Student: The target is the Death on curing protein, or Doc toxin, from Gammaproteobacteria.

Target sequence: MKVVLLPFAKEDLLEIKYYLSKESPQATKIVGQKIKKSLSLLSENPYIGTIKEDGDILEWHIPGIPYTLPYRIINNQIQVLRVFHEAQNKPSKWELNQN

Starting minibinder: MIDIEKFKELKENLKILVEMQEKGIEPGEYAVSFKEVIEFLINQAKIIEKKKPSKKDRLKLKHFIKHANYLKSYEALLTKVERILEIAKKVQ

Computed backbone of the complex, before any changes:
């Protein structure tokens, strides 16, 4: 199933890359590889995530790093809403309209 | 009955399978039938639902039952074994 990063998720990735490149080139590579592996896993197993109480949003905790991928499945597409750092305050609802 | 020991056995076997797959090693004696594991998990999820888990946990179990046959990898099976076992322990 096709995976699409929505605009806020794309911005999150750029911010993560910028932050980690200042801390460690090795950490940037490791985190990037684990995010890429998780996106591939979602593509092969769209329903692997944990369903949230709204019944439409799923969350995938990326193994080995403190990031979560909130996503939804719509029109036979996986839409990744954010790349969320687990140390931040999680919003009560993920924003679906990112335009 | 909820079969905690079989959950633990599947968890450990699937961890080994995930590691073997990452290393390009054939599963050998650790091989499992996806169909049999999924059938066990569905049956156990239905039993666990009858034990009156929390509303959040019931939603997770119902969602799993609806989509269980879409699982295609050892890592996805392992994830669901772990999540359902966590719920099982809460209602034991």
């Amino acid at each position: 199933m096709k995976v699409v990063l929505l605009p806020f998720a794309k911005e999150d990735l750029l911010e993560i890359k910028y932050y980690l490149s200042k801390e460690s080139p090795q950490a940037t590579k490791i985190v990037g590889q684990k995010i890429k592996k998780s996106l591939s896993l979602l593509s092969e197993n769209p329903y692997i995530g944990t369903i949230k109480e709204d019944g439409d949003i799923l969350e995938w905790h990326i193994p080995g790093i403190p990031y979560t991928l909130p996503y939804r499945i719509i029109n036979n597409q996986i839409q990744v809403l954010r790349v969320f750092h687990e140390a931040q305050n999680k919003p009560s609802k993920w924003e679906l309209n990112q335009n | 009955m909820i079969d905690i020991e079989k959950f633990k056995e599947l968890k450990e076997n699937l961890k080994i399978l995930v590691e073997m797959q990452e290393k390009g090693i054939e599963p050998g004696e650790y091989a499992v039938s996806f169909k049999e594991v999924i059938e066990f998990l569905i049956n156990q999820a239905k039993i666990i639902e009858k034990k009156k888990p929390s509303k959040k946990d019931r939603l997770k179990l119902k969602h799993f039952i609806k989509h269980a046959n879409y699982l295609k990898s050892y890592e996805a099976l392992l994830t669901k074994v772990e999540r359902i076992l966590e719920i099982a322990k809460k209602v034991q």

Tutor: The structures are computed, so every effect on binding is a prediction rather than a measurement.

Student: The first step is H63Q. The binder's His63, in helix 3, rests against the target's Tyr47 and Ile51. Does the variant show enhanced predicted affinity over the starting design?

Tutor: No, it is greatly diminished, and the model cannot place the binder with confidence. Glutamine can form hydrogen bonds as histidine does, but it lacks the flat ring, which probably matters for fitting against these two side chains. His63 stays.

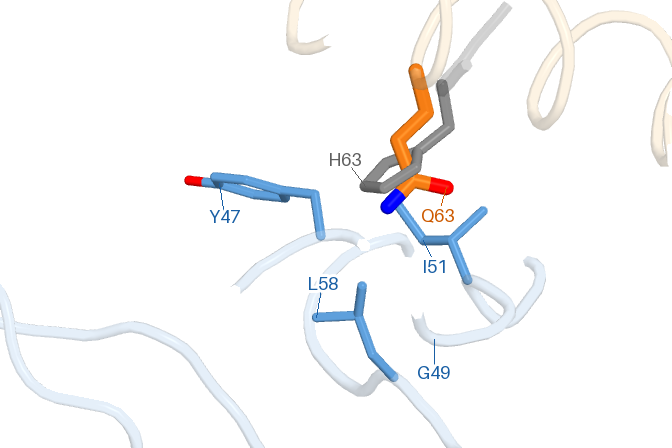
H63Q beside the target's Tyr47, Gly49, Ile51 and Leu58, with the old side chain gray, the new one orange and target residues blue. Throughout, dashed lines are the polar contacts of just the one model drawn; the text goes by what most predictions agree on, which may be fewer bonds.

Student: The binder's Lys60, also in helix 3, lies against the target's Thr50. Is predicted binding gained or reduced with K60R?

Tutor: Neither; it's about unchanged, so lysine stays. Arginine touches both Thr50 and Ile51, but its positive charge sits near the target's Lys52, and the binder's Lys56 loses its salt bridge to the target's Glu53. The gain and the costs may cancel.

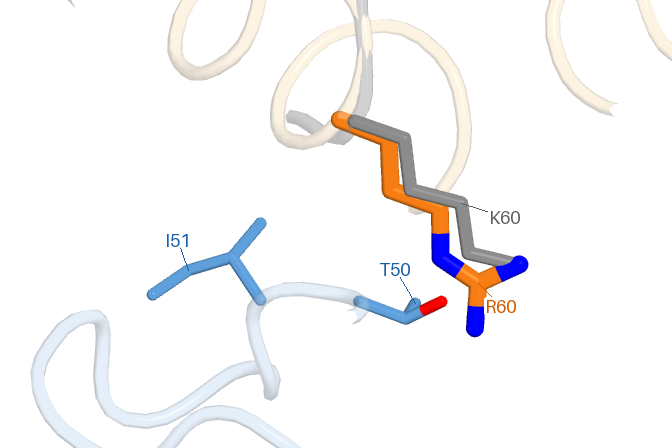
K60R with the target's Thr50 and Ile51.

Student: In helix 4, the binder's Ala76 nestles against the target's Asn45 and Ile48. Tell me whether A76D improves the modelled affinity.

Tutor: No, it drops sharply, and no reliable pose emerges. Aspartate probably brings extra bulk and a charge into a snug spot beside hydrophobic Ile48, where it would have to shed water. We keep alanine.

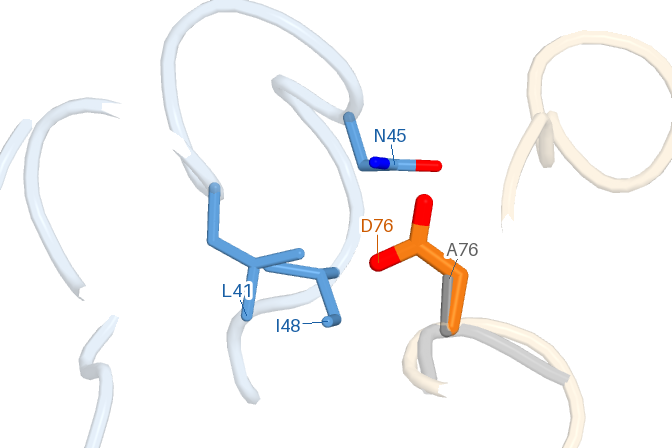
A76D, overlaid on the earlier design's pose, with the target's Leu41, Asn45 and Ile48.

Student: The binder's Lys72, in the loop before helix 4, makes a backbone hydrogen bond to the target's Asn45. What does K72E do to the predicted affinity?

Tutor: It lowers it greatly, leaving the binder's position uncertain. Glutamate could make the same backbone bond, so the likelier trouble is its negative charge near the target's Glu44. The replacement is dropped.

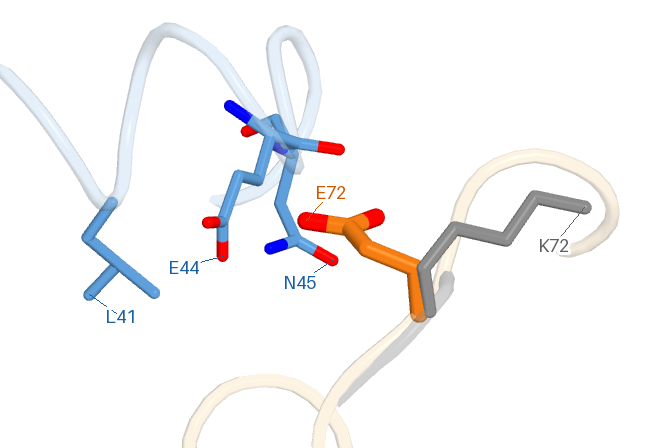
K72E, overlaid on the earlier design's pose, with the target's Leu41, Glu44 and Asn45.

Student: The binder's Tyr70, in helix 3, leans on the target's Tyr47. Does Y70F weaken or strengthen binding in the model?

Tutor: It weakens it, so tyrosine stays. Phenylalanine still meets Tyr47, and the contacts don't explain the loss. The only chemical difference is the hydroxyl, which may help through its polarity at this site.

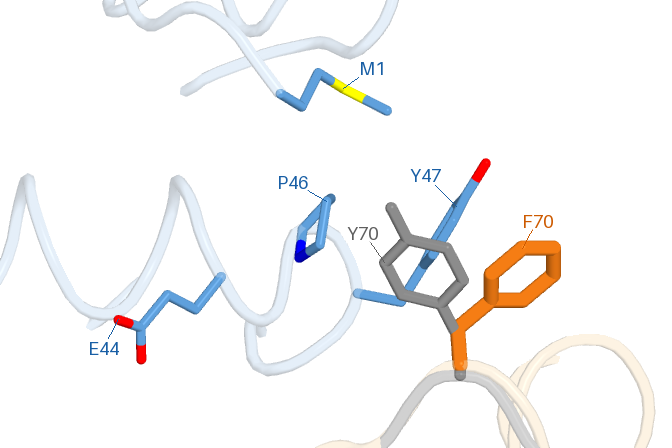
Y70F with the target's Met1, Glu44, Pro46 and Tyr47.

Student: Back to the binder's Lys60, against the target's Thr50. Does the K60Q variant show enhanced predicted affinity over the best design so far, still the starting one?

Tutor: Yes, greatly enhanced, and it becomes the best design so far. Gln60 forms a hydrogen bond to the backbone of the target's Ile51, while the binder's Lys56 stops packing against Glu53. A neutral amide probably suits this loop because it can bond to the backbone without putting positive charge near the target's Lys52.

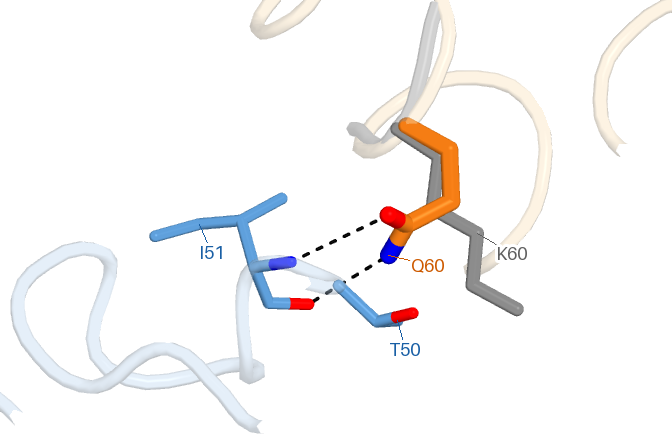
K60Q with the target's Thr50 and Ile51.

Student: Now Q60W replaces that glutamine, the partner of the target's Ile51 backbone. Is predicted binding gained or reduced?

Tutor: Reduced, by a wide margin, with no dependable pose. Tryptophan removes the positive charge just as glutamine does, so neutrality alone seems insufficient. Its large, rigid rings probably neither fit nor reproduce the amide's hydrogen bond. Gln60 stays.

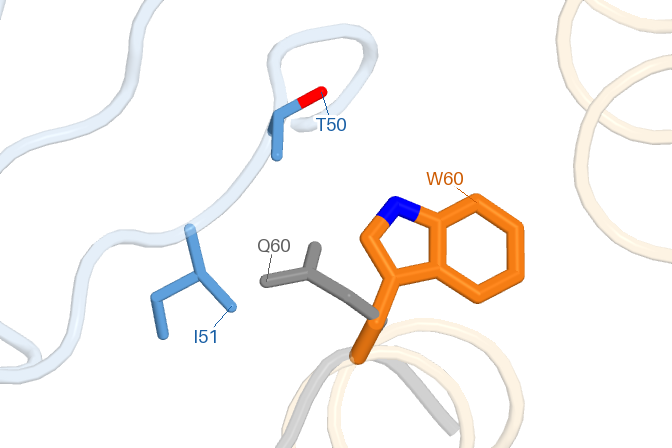
Q60W with the target's Thr50 and Ile51.

Student: The binder's Glu75, in helix 4, lies along the target's Leu41. Can you tell me whether E75I improves the computed affinity?

Tutor: It drops steeply, and the model no longer settles on a complex. Isoleucine might seem a natural partner for leucine, but the target's Lys37 is nearby too. Glutamate may serve both, with its carbon stem against Leu41 and its charge toward the lysine. We keep it.

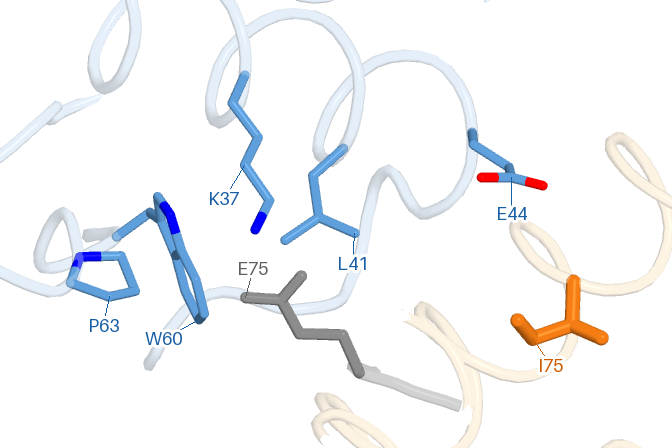
E75I, overlaid on the earlier design's pose, with the target's Lys37, Leu41, Glu44 and Trp60.

Student: What does Y70R, replacing the binder's tyrosine against the target's Tyr47, do to the predicted affinity?

Tutor: It lowers it, so the replacement is discarded. Arginine still contacts Tyr47, but the binder's Ser73 loses its backbone hydrogen bond to the target's Asn45, and the binder's Lys80 loses its bond to the backbone of Gly49. A flexible, charged side chain may seat the binder differently from a phenol ring.

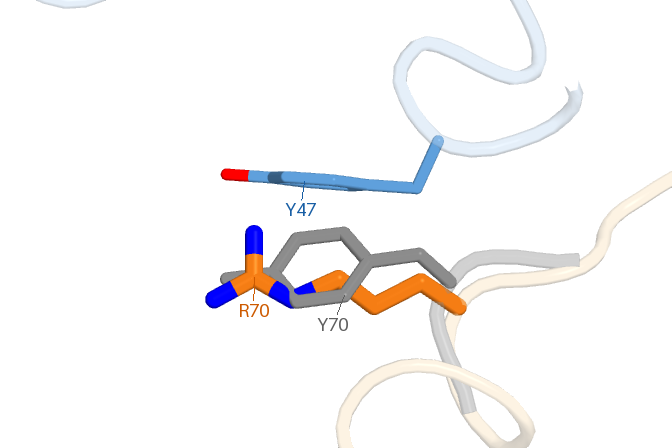
Y70R with the target's Tyr47.

Student: In the best design so far, the binder's Lys72 touches the target's Glu44 as well as bonding through its backbone to Asn45. Does K72N weaken or strengthen modelled binding?

Tutor: It weakens it, and lysine stays. Asparagine keeps the backbone bond and adds hydrogen bonds to Asn45 and to the backbone of Glu44, so the contacts give no clear reason for the decline. An added hydrogen bond need not be a net gain, since polar groups give up bonds to water to make it.

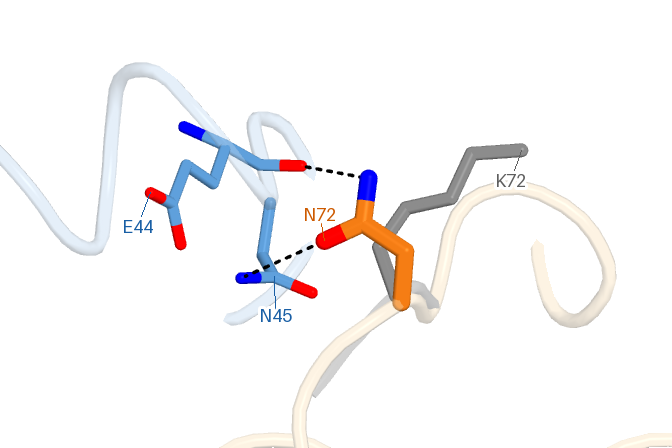
K72N with the target's Glu44 and Asn45.

Student: Next is Q60P, where the binder's glutamine bonds to the backbone of the target's Ile51. Does this variant show enhanced predicted affinity?

Tutor: No, it is much diminished. Proline only grazes Thr50 and Ile51, and the hydrogen bond is gone. It has no side-chain donor and may also distort helix 3. Glutamine remains.

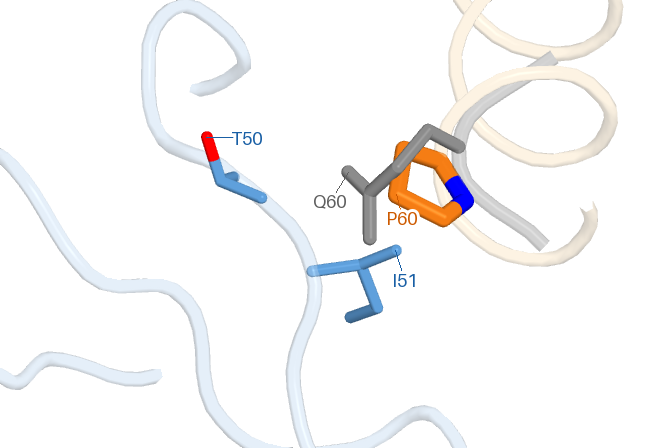
Q60P with the target's Thr50 and Ile51.

Student: K72A trims the binder's lysine that touches the target's Glu44 and bonds to Asn45. Is computed binding gained or reduced?

Tutor: Neither; it's essentially unchanged, and Lys72 is retained. Alanine loses the Glu44 contact but keeps the backbone bond to Asn45. That suggests the lysine side chain is dispensable, and that glutamate and asparagine each introduce a problem of their own.

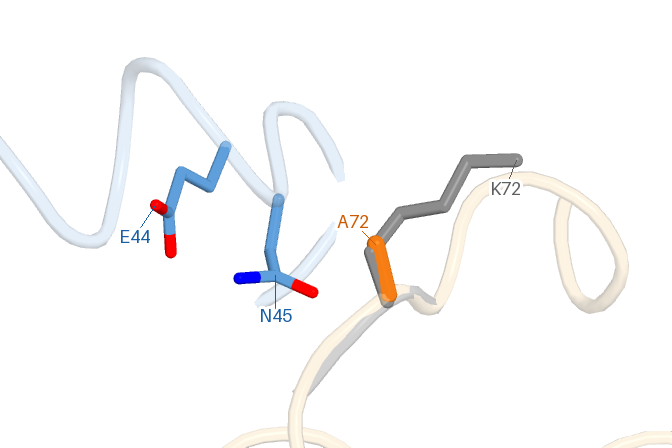
K72A with the target's Glu44 and Asn45.

Student: The binder's Leu59, in helix 3, sits against the target's Ile51. Tell me whether L59A improves the predicted affinity.

Tutor: No, it drops heavily. Alanine hardly reaches Ile51, and the bonds from the binder's Ser73 to Asn45 and from its Lys80 to Gly49 involving backbone atoms are lost. Leucine's hydrophobic bulk probably covers Ile51 and helps hold the wider interface in place, so it stays.

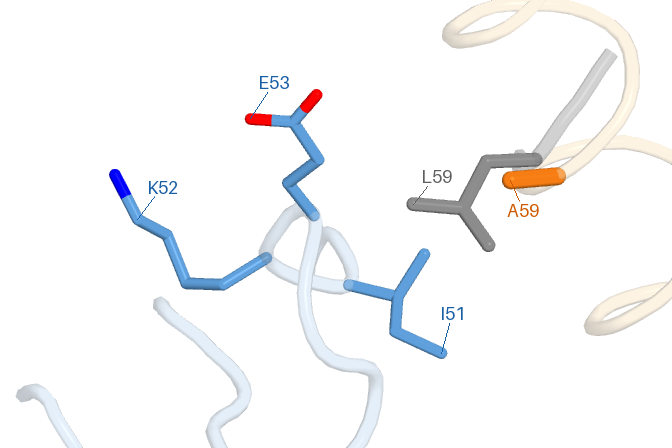
L59A with the target's Ile51, Lys52 and Glu53.

Student: The binder's Lys56, in helix 3, now only brushes the target's Glu53. What does K56S do to the modelled affinity?

Tutor: Nothing meaningful; it holds steady, and the replacement isn't carried forward. Serine makes similarly faint contact with Glu53. This position seems peripheral in the current design, despite its salt bridge in the starting one.

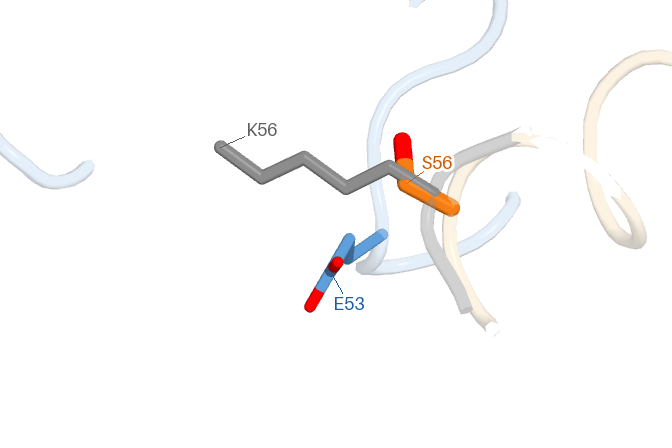
K56S with the target's Glu53.

Student: Does Y70I, at the binder's tyrosine that meets the target's Tyr47, weaken or strengthen predicted binding?

Tutor: It weakens it. Isoleucine still touches Tyr47, but the binder's Ser73 loses its backbone bond to Asn45. Phenylalanine, arginine and isoleucine all keep the Tyr47 contact and all fall short, which suggests that the ring and hydroxyl together suit this spot. Tyr70 stays.

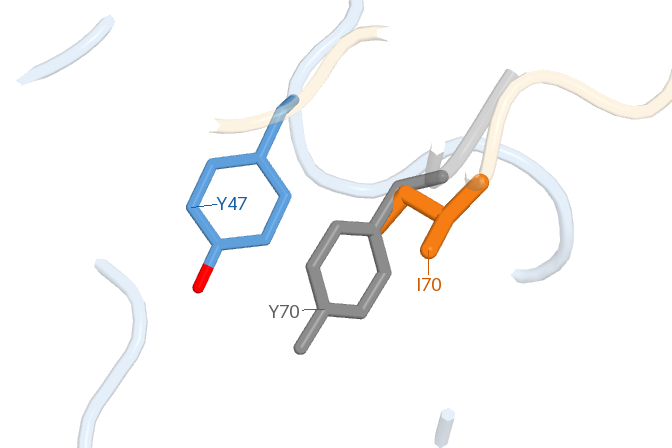
Y70I with the target's Tyr47.

Student: L59E changes the binder's leucine against the target's Ile51. Does that variant show enhanced predicted affinity over the best design so far?

Tutor: No, it is severely diminished, and the pose becomes unreliable. Glutamate has the length that alanine lacks, but puts a charge against hydrophobic Ile51 and near the target's acidic Glu53. The position appears to need both size and nonpolar character, so leucine remains.

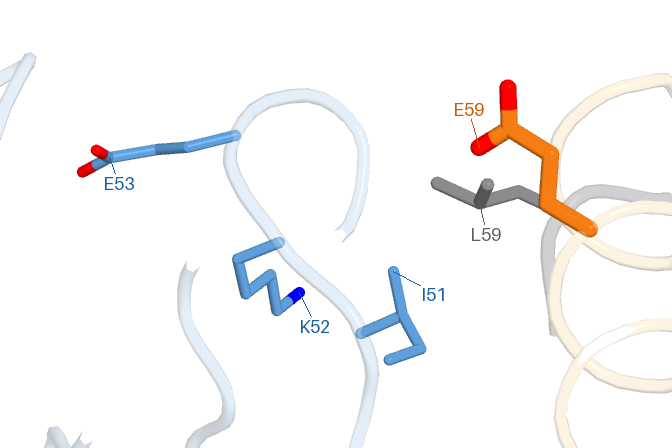
L59E with the target's Ile51, Lys52 and Glu53.

Student: In helix 4, the binder's Thr79 presses against the target's Ile48 and Trp60. Is modelled binding gained or reduced with T79V?

Tutor: Gained, and this is now the best design so far, carrying K60Q and T79V. Valine touches the same residues. It has nearly threonine's shape, with a methyl in place of the hydroxyl, so it probably matches this hydrophobic patch better without needing more room.

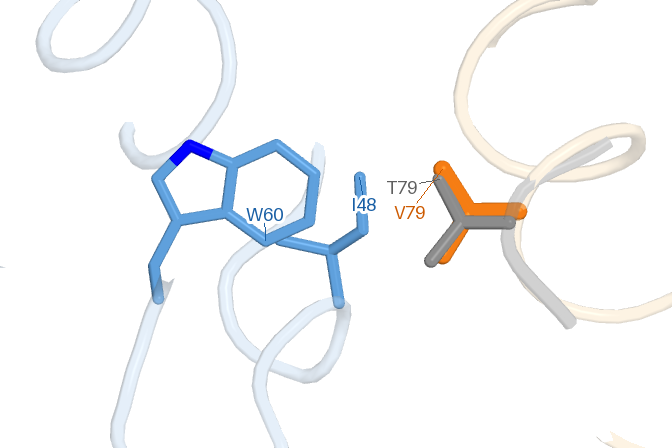
T79V with the target's Ile48 and Trp60.

Student: The binder's Lys80, also in helix 4, rests on the target's Ile48 and hydrogen bonds to the backbone of Tyr47, Ile48 and Gly49. Can you tell me whether K80I improves the predicted affinity?

Tutor: Yes, it improves, and the replacement is kept. Ile80 itself makes no lasting contact with the target, and the binder's Ala76 and Val79 come away from Ile48. However, the binder's His63 gains a hydrogen bond to the Tyr47 backbone and a contact with Leu58, and its Gln60 now rests on Thr50. The benefit is probably indirect: removing the lysine may let helix 3 settle more closely against the target.

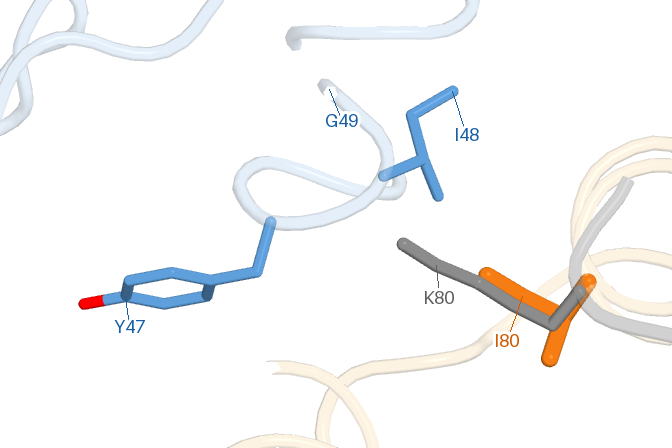
K80I with the target's Tyr47, Ile48 and Gly49.

Student: Which design is best overall?

Tutor: The one combining K60Q, T79V and K80I. It is predicted to bind far better than the starting design, and its interface is modelled with confidence.

Final sequence: MIDIEKFKELKENLKILVEMQEKGIEPGEYAVSFKEVIEFLINQAKIIEKKKPSKKDRLQLKHFIKHANYLKSYEALLVIVERILEIAKKVQ

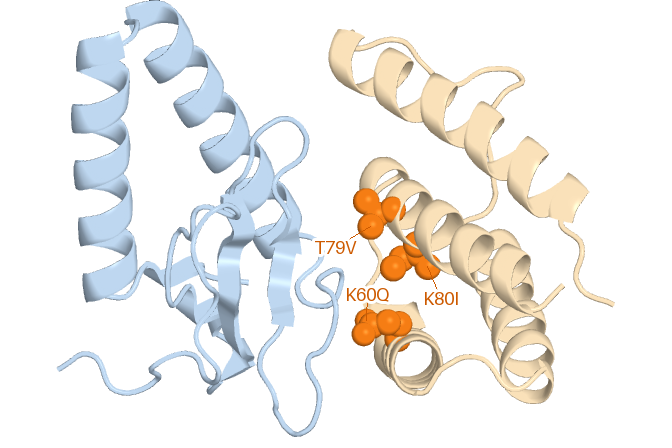
The whole final complex, with the target pale blue, the binder pale orange and the side chains that differ from the start as orange spheres.

Student: What does this target want from a binder?

Tutor: The predictions favor close packing and backbone hydrogen bonds along the target's loop from Asn45 to Glu53. On the binder's helix 3, that means a sizeable hydrophobic leucine at 59 against Ile51, a neutral glutamine amide at 60 for the Ile51 backbone, and histidine at 63 and tyrosine at 70 against Tyr47. In the binder's loop, position 72 seems to work through its backbone, accepting lysine or alanine.

On helix 4, they favor glutamate at 75, which in the final model touches the target's Leu41 and forms a salt bridge with Lys37. They also favor small alanine at 76 beside Asn45, nonpolar valine at 79 against Trp60, and isoleucine over lysine at 80. The binder's Glu22, His67, Ser73 and Arg83 contact the target too, but no replacement tests their importance.

The predictions argue against acidic side chains at 59, 72 and 76, shrinking Leu59, tryptophan or proline at 60, and asparagine at 72. They also discourage giving up the ring at 63, the phenol at 70 or the glutamate at 75.